The target is the nickel transport protein from Kryptobacter tengchongensis.

Target sequence: MRVKFKKVLNQRLEIILFKNPFSLKIGDEVEAQVLFEGKPLVNKTVMLYSLVQGKVFEQDVKTDKNGVAKFKINNSGFHLIRLVHLRRCEKCSDADWESFWASFSFEIQQR

Starting nanobody binder, numbered sequentially along its chain: QVQLQESGGGLVQAGGSLRLSCAASGTDISDNFNGWYRQAPGKEREFVATIVFNDRTYYADSVKGRFTISRDNAKNTVYLQMNSLKPEDTAVYYCAVLVLRSTVFPGSYRYWGQGTQVTVSS

Folding the sequences together gives this model.
Amino acid sequence: MRVKFKKVLNQRLEIILFKNPFSLKIGDEVEAQVLFEGKPLVNKTVMLYSLVQGKVFEQDVKTDKNGVAKFKINNSGFHLIRLVHLRRCEKCSDADWESFWASFSFEIQQR
Amino acid sequence: QVQLQESGGGLVQAGGSLRLSCAASGTDISDNFNGWYRQAPGKEREFVATIVFNDRTYYADSVKGRFTISRDNAKNTVYLQMNSLKPEDTAVYYCAVLVLRSTVFPGSYRYWGQGTQVTVSS
């Protein structure tokens, strides 16, 4: 018997960048703070995906005590910071878990 | 189970147009990277186009300005509008979906359709 999940569509999970993404270049470090209902999510895995001509590259990092994940920018092109956060829902009639999804995308220009 | 079904291929004269469709099931395309690839006889499969989050699109140089990738999230379907077709566009076209890591998928996985033939005559 499979455990049932449902995706929560409200924006209760947030990704906040401390640096203007338009100023980022290859070699920079981007810092992303993750908040759930206004509070930092600590020790949570956050993913960076980058896409170059149909190929996808991944980095995983865990957030620190302030909910901050730090990623290296290794490629030009499309980048996506993403996580999924689960919460047990004992009161849901249609699922056992709620999933909260957040993403932040940006482009790194190749000069 | 992720399944992809391409349609819309066929024979077309140079300069003509075709629209390919890719109906997806077993995953929500709005949560994934969606793309088209092609393989001509005797050649390796090559990237054509991708559509990602916020409907941002990226194209191979050989098709820029002629091809447009799009999607209809309500129909869970990805499209490739191909205009100004050339004989060198002749290939089997494959829909691809990269399912990103989630609570159900512990790793990212790329799934492929069966392909649809596009033949462009001169």

Every structure and outcome described here is a computed prediction, and none comes from measurement.

What does L98F, in the binder's CDR3, do to the starting design?

Predicted binding is stronger, and the mutant becomes the template, the best design so far and the basis for further mutations. The leucine rests against target V56, whereas phenylalanine keeps that contact and also reaches target Y49. The larger, flat side chain probably covers more of this hydrophobic patch.

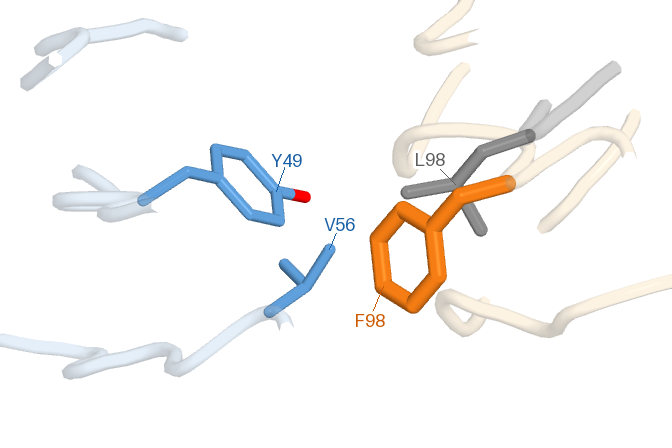
L98F is shown beside target Y49 and V56, with the old side chain in gray, the new one in orange and target residues in blue. Throughout, dashed lines are the polar contacts of just the one model drawn; the text goes by what most predictions agree on, which may be fewer bonds.

How does R110W, farther along CDR3, compare with the template?

It is a better predicted binder, so W110 joins F98 in the template. Arginine forms a hydrogen bond to the backbone of target G54; tryptophan gives this up and lies against target V56. Burying more nonpolar surface around that valine appears to be worth more than the polar contact.

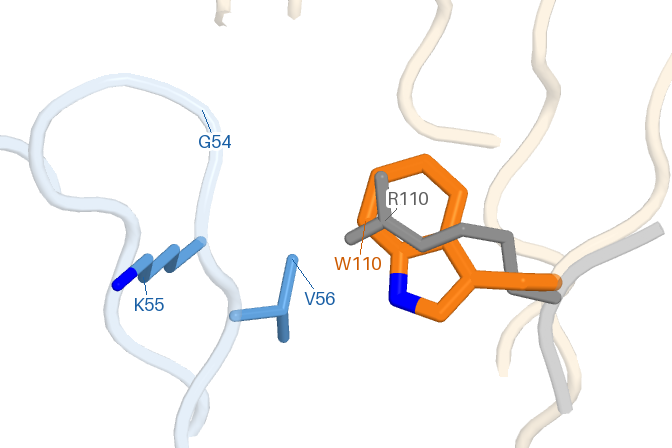
R110W is shown with target G54, K55 and V56.

What happens when CDR3 takes F98R/S102G/T103K?

The combination is predicted to be neutral, and the template stays as it is. R98 still touches target V56 but exchanges the contact with Y49 for a salt bridge to E58. The backbone of G102 hydrogen-bonds to target Y49, while K103 lies against target E58 and D60 and makes backbone hydrogen bonds with them.

Elsewhere, binder D31 and F53 gain contacts with target R82, and D31 also meets target W101. Binder R101, however, loses target M47 and its salt bridges to E58 and D60. Gains and losses seem to cancel.

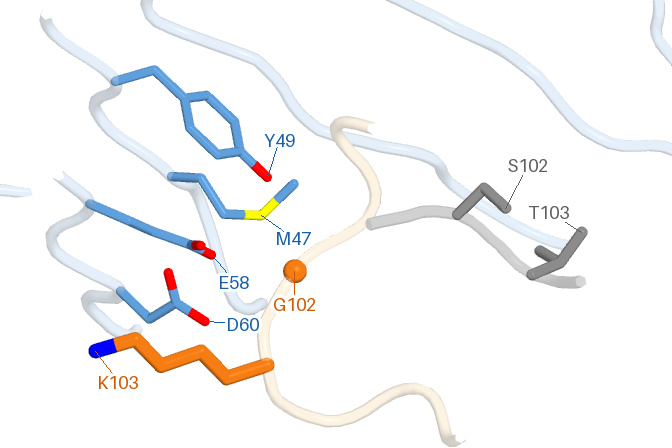
T103K and S102G appear near target M47, Y49, E58 and D60, with the old binder laid onto the new pose.

What is the effect of F98Y, which adds a hydroxyl to this CDR3 ring?

Predicted binding is about the same, and F98 is retained. Both rings contact target Y49 and V56, suggesting that the aromatic surface does the work and the hydroxyl adds little.

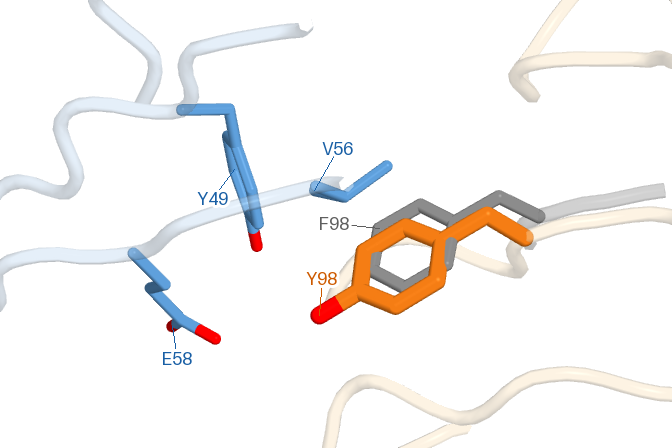
F98Y is drawn beside target Y49, V56 and E58.

How does the binder respond to S102N in CDR3?

This mutation is predicted to be harmless, but it brings no gain and is not kept. Asparagine sits against target W101 just as serine does, so one small polar residue seems able to stand in for the other.

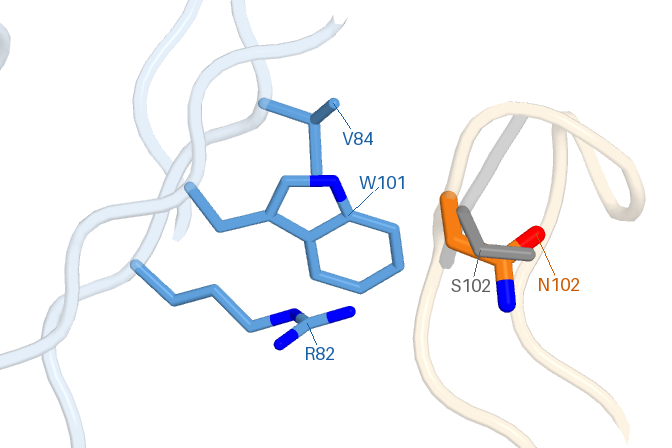
S102N is shown with target R82, V84 and W101.

What comes of Y58F/F98T/T103V, spanning CDR2 and CDR3?

Predicted binding is much weaker, and the template is unchanged. F58 preserves the ring contacts with target L51 and F78 but, lacking the hydroxyl, loses the hydrogen bond and contact with target E107. T98 touches target V56 without reaching Y49. V103 only grazes target V84, L86, S99 and W101, whereas threonine rests on L86. Any of these losses could contribute, and the trial cannot separate them.

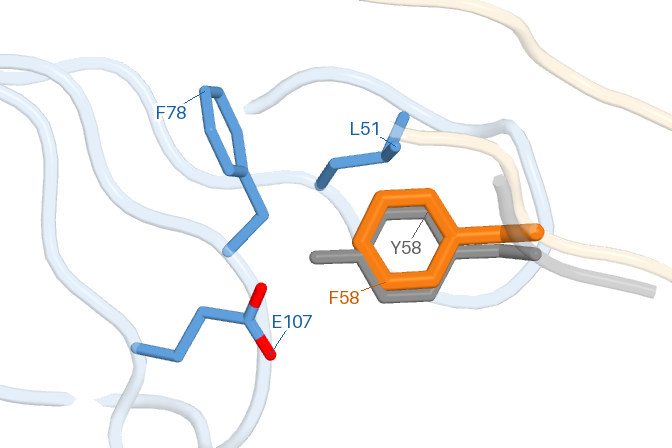
Y58F appears alongside target L51, F78 and E107.

How does F53Q/T103I/V104E, also spanning CDR2 and CDR3, fare?

The set is predicted to be beneficial, and all three mutations enter the template. Binder Q53 contacts target L80 as the phenylalanine does, and position 104 has no stable target contact before or after. At position 103, threonine meets only target L86, while isoleucine spreads across F5, V84 and L86. A better match to that nonpolar patch is a plausible explanation, although this trial does not isolate it.

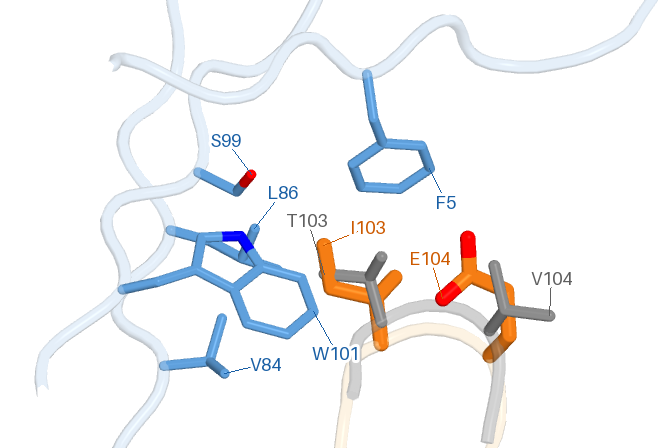
T103I and V104E are shown with target F5, V84, L86, S99 and W101.

What does R101P/S102R/Y109R do in CDR3?

Predicted binding hardly changes, so the set is left behind. P101 retains the backbone hydrogen bond to target R82 but loses the one to Y49, along with the contact with target M47 and the salt bridge to D60. R102 stays against target W101, and position 109 has no lasting target contact in either form. Binder I103 lets go of target V84, while binder E104 gains a salt bridge to target K44 that may offset some of the losses.

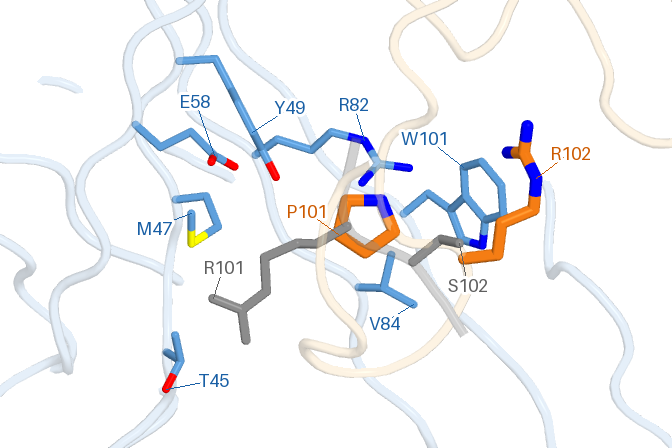
R101P and S102R are drawn among target residues including M47, Y49, R82 and W101.

What follows from R56K in CDR2?

The exchange is predicted to be neutral, and the template keeps R56. Both residues lean on target F78, probably because each offers a long hydrocarbon stem beneath its positive charge.

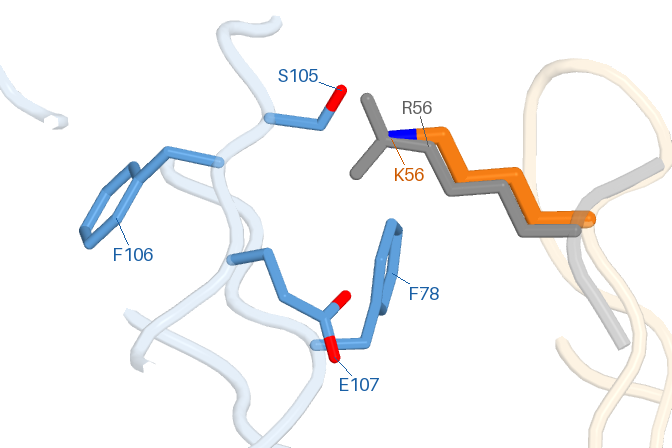
R56K is shown near target F78, S105, F106 and E107.

How does I103G in CDR3 compare with the template?

The mutant is a poorer predicted binder, so I103 stays. With no side chain, glycine loses target F5 and L86 and only brushes V84, and neighboring binder S102 loses target W101. New contacts from binder D31 to target W101 and from binder E104 to target K44 evidently do not compensate. This single mutation supports the idea that the nonpolar patch is worth covering.

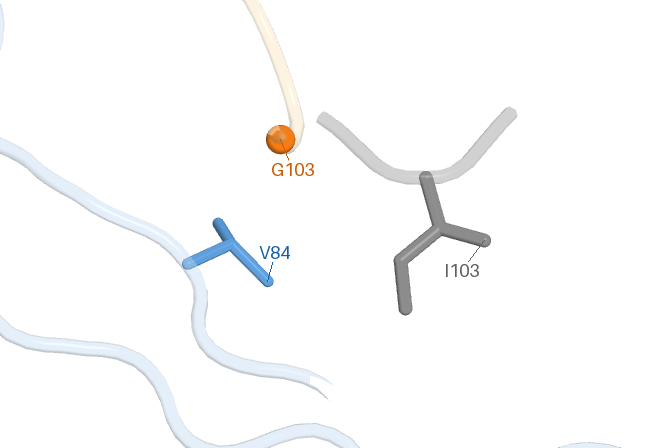
I103G appears beside target V84, with the old binder laid onto the new pose.

What happens with Q53L/S102E/W110Q, across CDR2 and CDR3?

Together they are predicted to be strongly deleterious, and none is adopted. Binder L53 still meets target L80, and E102 still meets target W101. Q110, though, loses the tryptophan's contact with target V56 and finds no stable replacement, while binder I103 slips off target L86. Removing the tryptophan is a likely contributor, given its earlier predicted benefit, but the other mutations, including the new charge at 102, may share the cost.

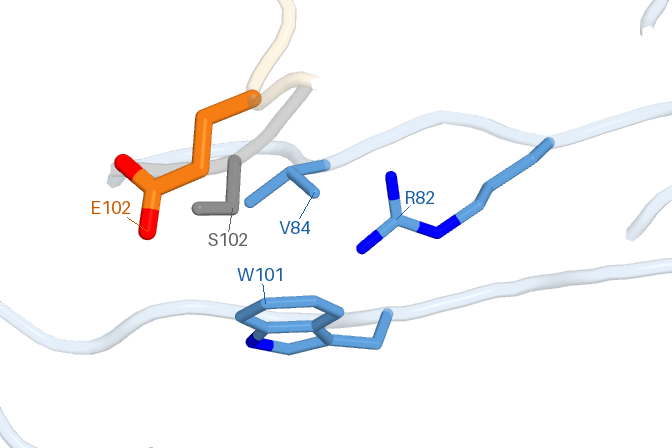
S102E is shown with target R82, V84 and W101.

What is the effect of F105S in CDR3?

Predicted binding stays level, and F105 remains in the template. Neither residue holds a steady contact with the target, which may be why so large a change in size is tolerated. Binder I103 picks up a contact with target W101, without evident benefit.

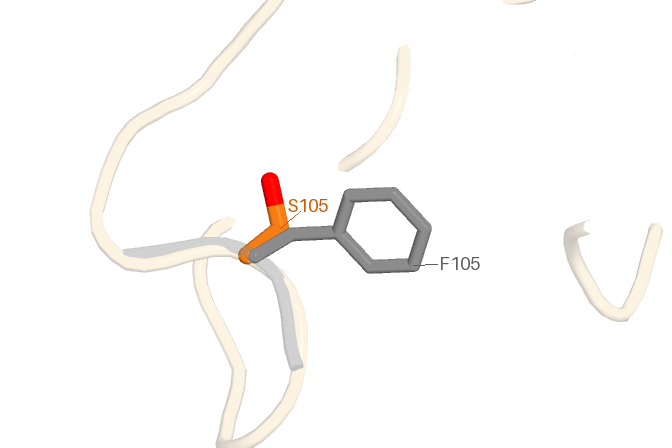
F105S is shown with no target residue close enough to be drawn.

How does the binder fare with L100V/S108D/W110N in CDR3?

It is a far poorer predicted binder, and the template stands. In the template, L100 lies against target Y49 and R82, S108 hydrogen-bonds to target Y49 and E58, and W110 covers target V56. The mutant cannot be placed reliably on the target, so its contacts are unknown. Smaller side chains at 100 and 110 could sacrifice packing, and D108 could repel target E58, but these remain conjectures.

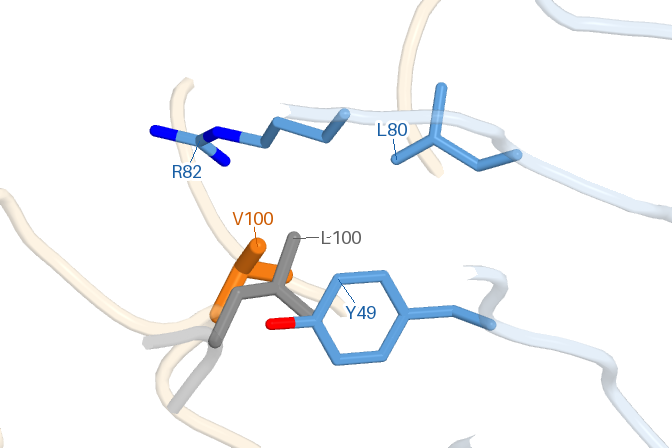
L100V is drawn with target Y49, L80 and R82.

What does F33L do in CDR1?

This mutation is predicted to be harmful and is dropped. Phenylalanine spans target Y49, V56, F78 and L80, whereas leucine reaches only V56, and binder R56 also loses target F78. Hydrophobic character alone seems insufficient here; the breadth of the ring probably lets it bridge these side chains.

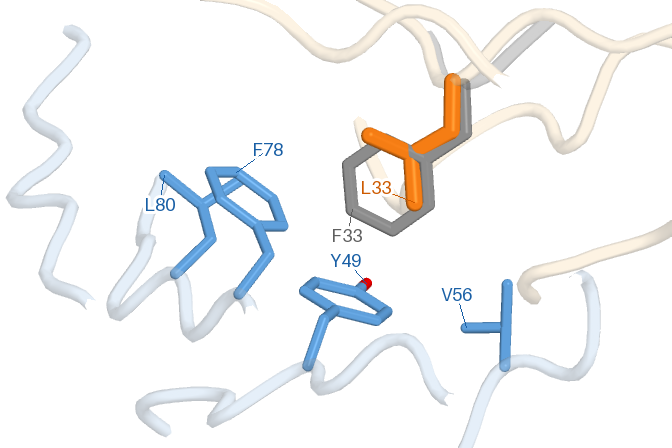
F33L appears with target Y49, V56, F78 and L80.

What comes of the CDR3 mutation S102G on its own?

It is predicted to be neutral, and serine is kept. Glycine makes only glancing contact with target R82, V84 and W101, while binder I103 gains a contact with that tryptophan. Taken with S102N, this suggests that the serine side chain itself contributes little.

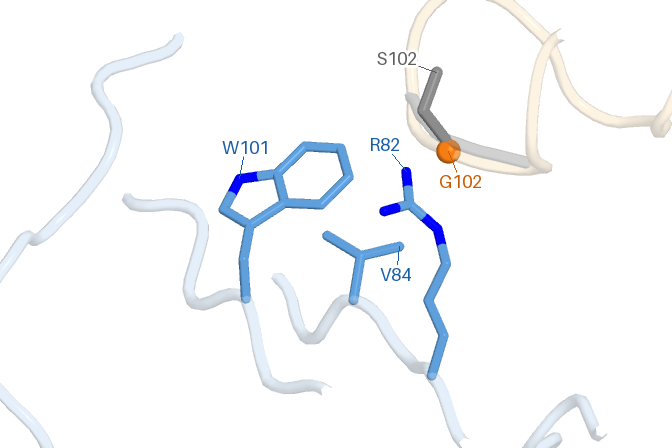
S102G is shown beside target R82, V84 and W101.

How does I29V in CDR1 affect the design?

Predicted binding is essentially unchanged, and the template retains I29. Neither side chain engages the target consistently, so trimming a carbon here presumably leaves the interface undisturbed.

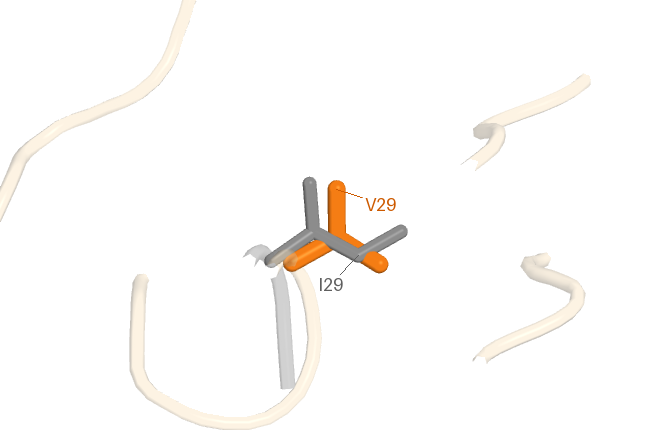
I29V appears without target residues, as none is near enough to be drawn.

What happens with I103V in CDR3?

The mutant is a comparable predicted binder and does not replace the template. Valine keeps the contact with target F5 but not those with V84 and L86. Set against the glycine result, this suggests that a branched nonpolar side chain is useful here even when it covers only part of the patch. It also hints that valine was not the main cost in Y58F/F98T/T103V, although that trial used an earlier template.

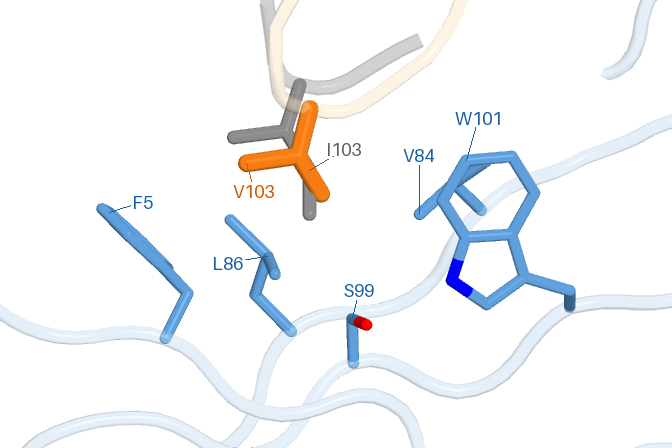
I103V is drawn with target F5, V84, L86, S99 and W101.

What is the effect of L100W in CDR3?

Predicted binding is weaker, so leucine stays. Tryptophan keeps target Y49 and R82 and adds L80, but its neighbors adjust. Binder F33 trades target Y49 for L51, binder S108 settles against target Y49, and binder R101 loses its backbone hydrogen bonds to target Y49 and R82. The bulky ring seems to disrupt more than it adds.

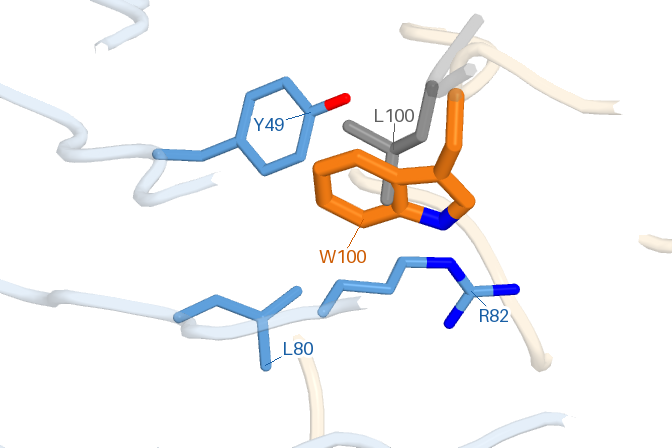
L100W is shown beside target Y49, L80 and R82.

The best design overall carries F53Q/L98F/T103I/V104E/R110W. It is a far better predicted binder than the starting nanobody, and its interface is modelled with confidence.

Final sequence: QVQLQESGGGLVQAGGSLRLSCAASGTDISDNFNGWYRQAPGKEREFVATIVQNDRTYYADSVKGRFTISRDNAKNTVYLQMNSLKPEDTAVYYCAVFVLRSIEFPGSYWYWGQGTQVTVSS

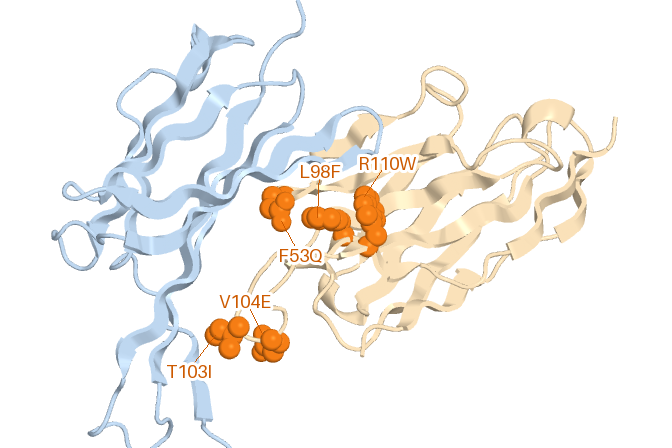
The whole final complex is shown with the target in pale blue, the binder in pale orange and the side chains that differ from the start as orange spheres.

For this target, the predictions favor broad hydrophobic coverage of the strands bearing Y49, V56, F78 and L80. On the binder, that means phenylalanine at 33, phenylalanine or tyrosine at 98, and tryptophan at 110. Leucine suits position 100 better than the larger tryptophan, and isoleucine or valine at 103 serves the patch formed by target F5, V84 and L86.

Polar contacts accompany this packing: binder Y58 bonds to target E107, binder S108 to target Y49 and E58, and binder R101 to target Y49, R82 and D60. None of these binder positions is tested alone, and R101 is replaceable in one combination. Binder Y37, F47, T50 and V52 also meet the target but are never varied. Binder positions 29, 56, 102 and 105 tolerate the single mutations tried, without predicted gain.

The predictions argue against shrinking binder F33 to leucine, removing the side chain at 103 or crowding position 100. The largest predicted losses come from combinations that include replacing the aromatic residue at 98 or 110 with a smaller, uncharged polar one, though the accompanying mutations may share responsibility.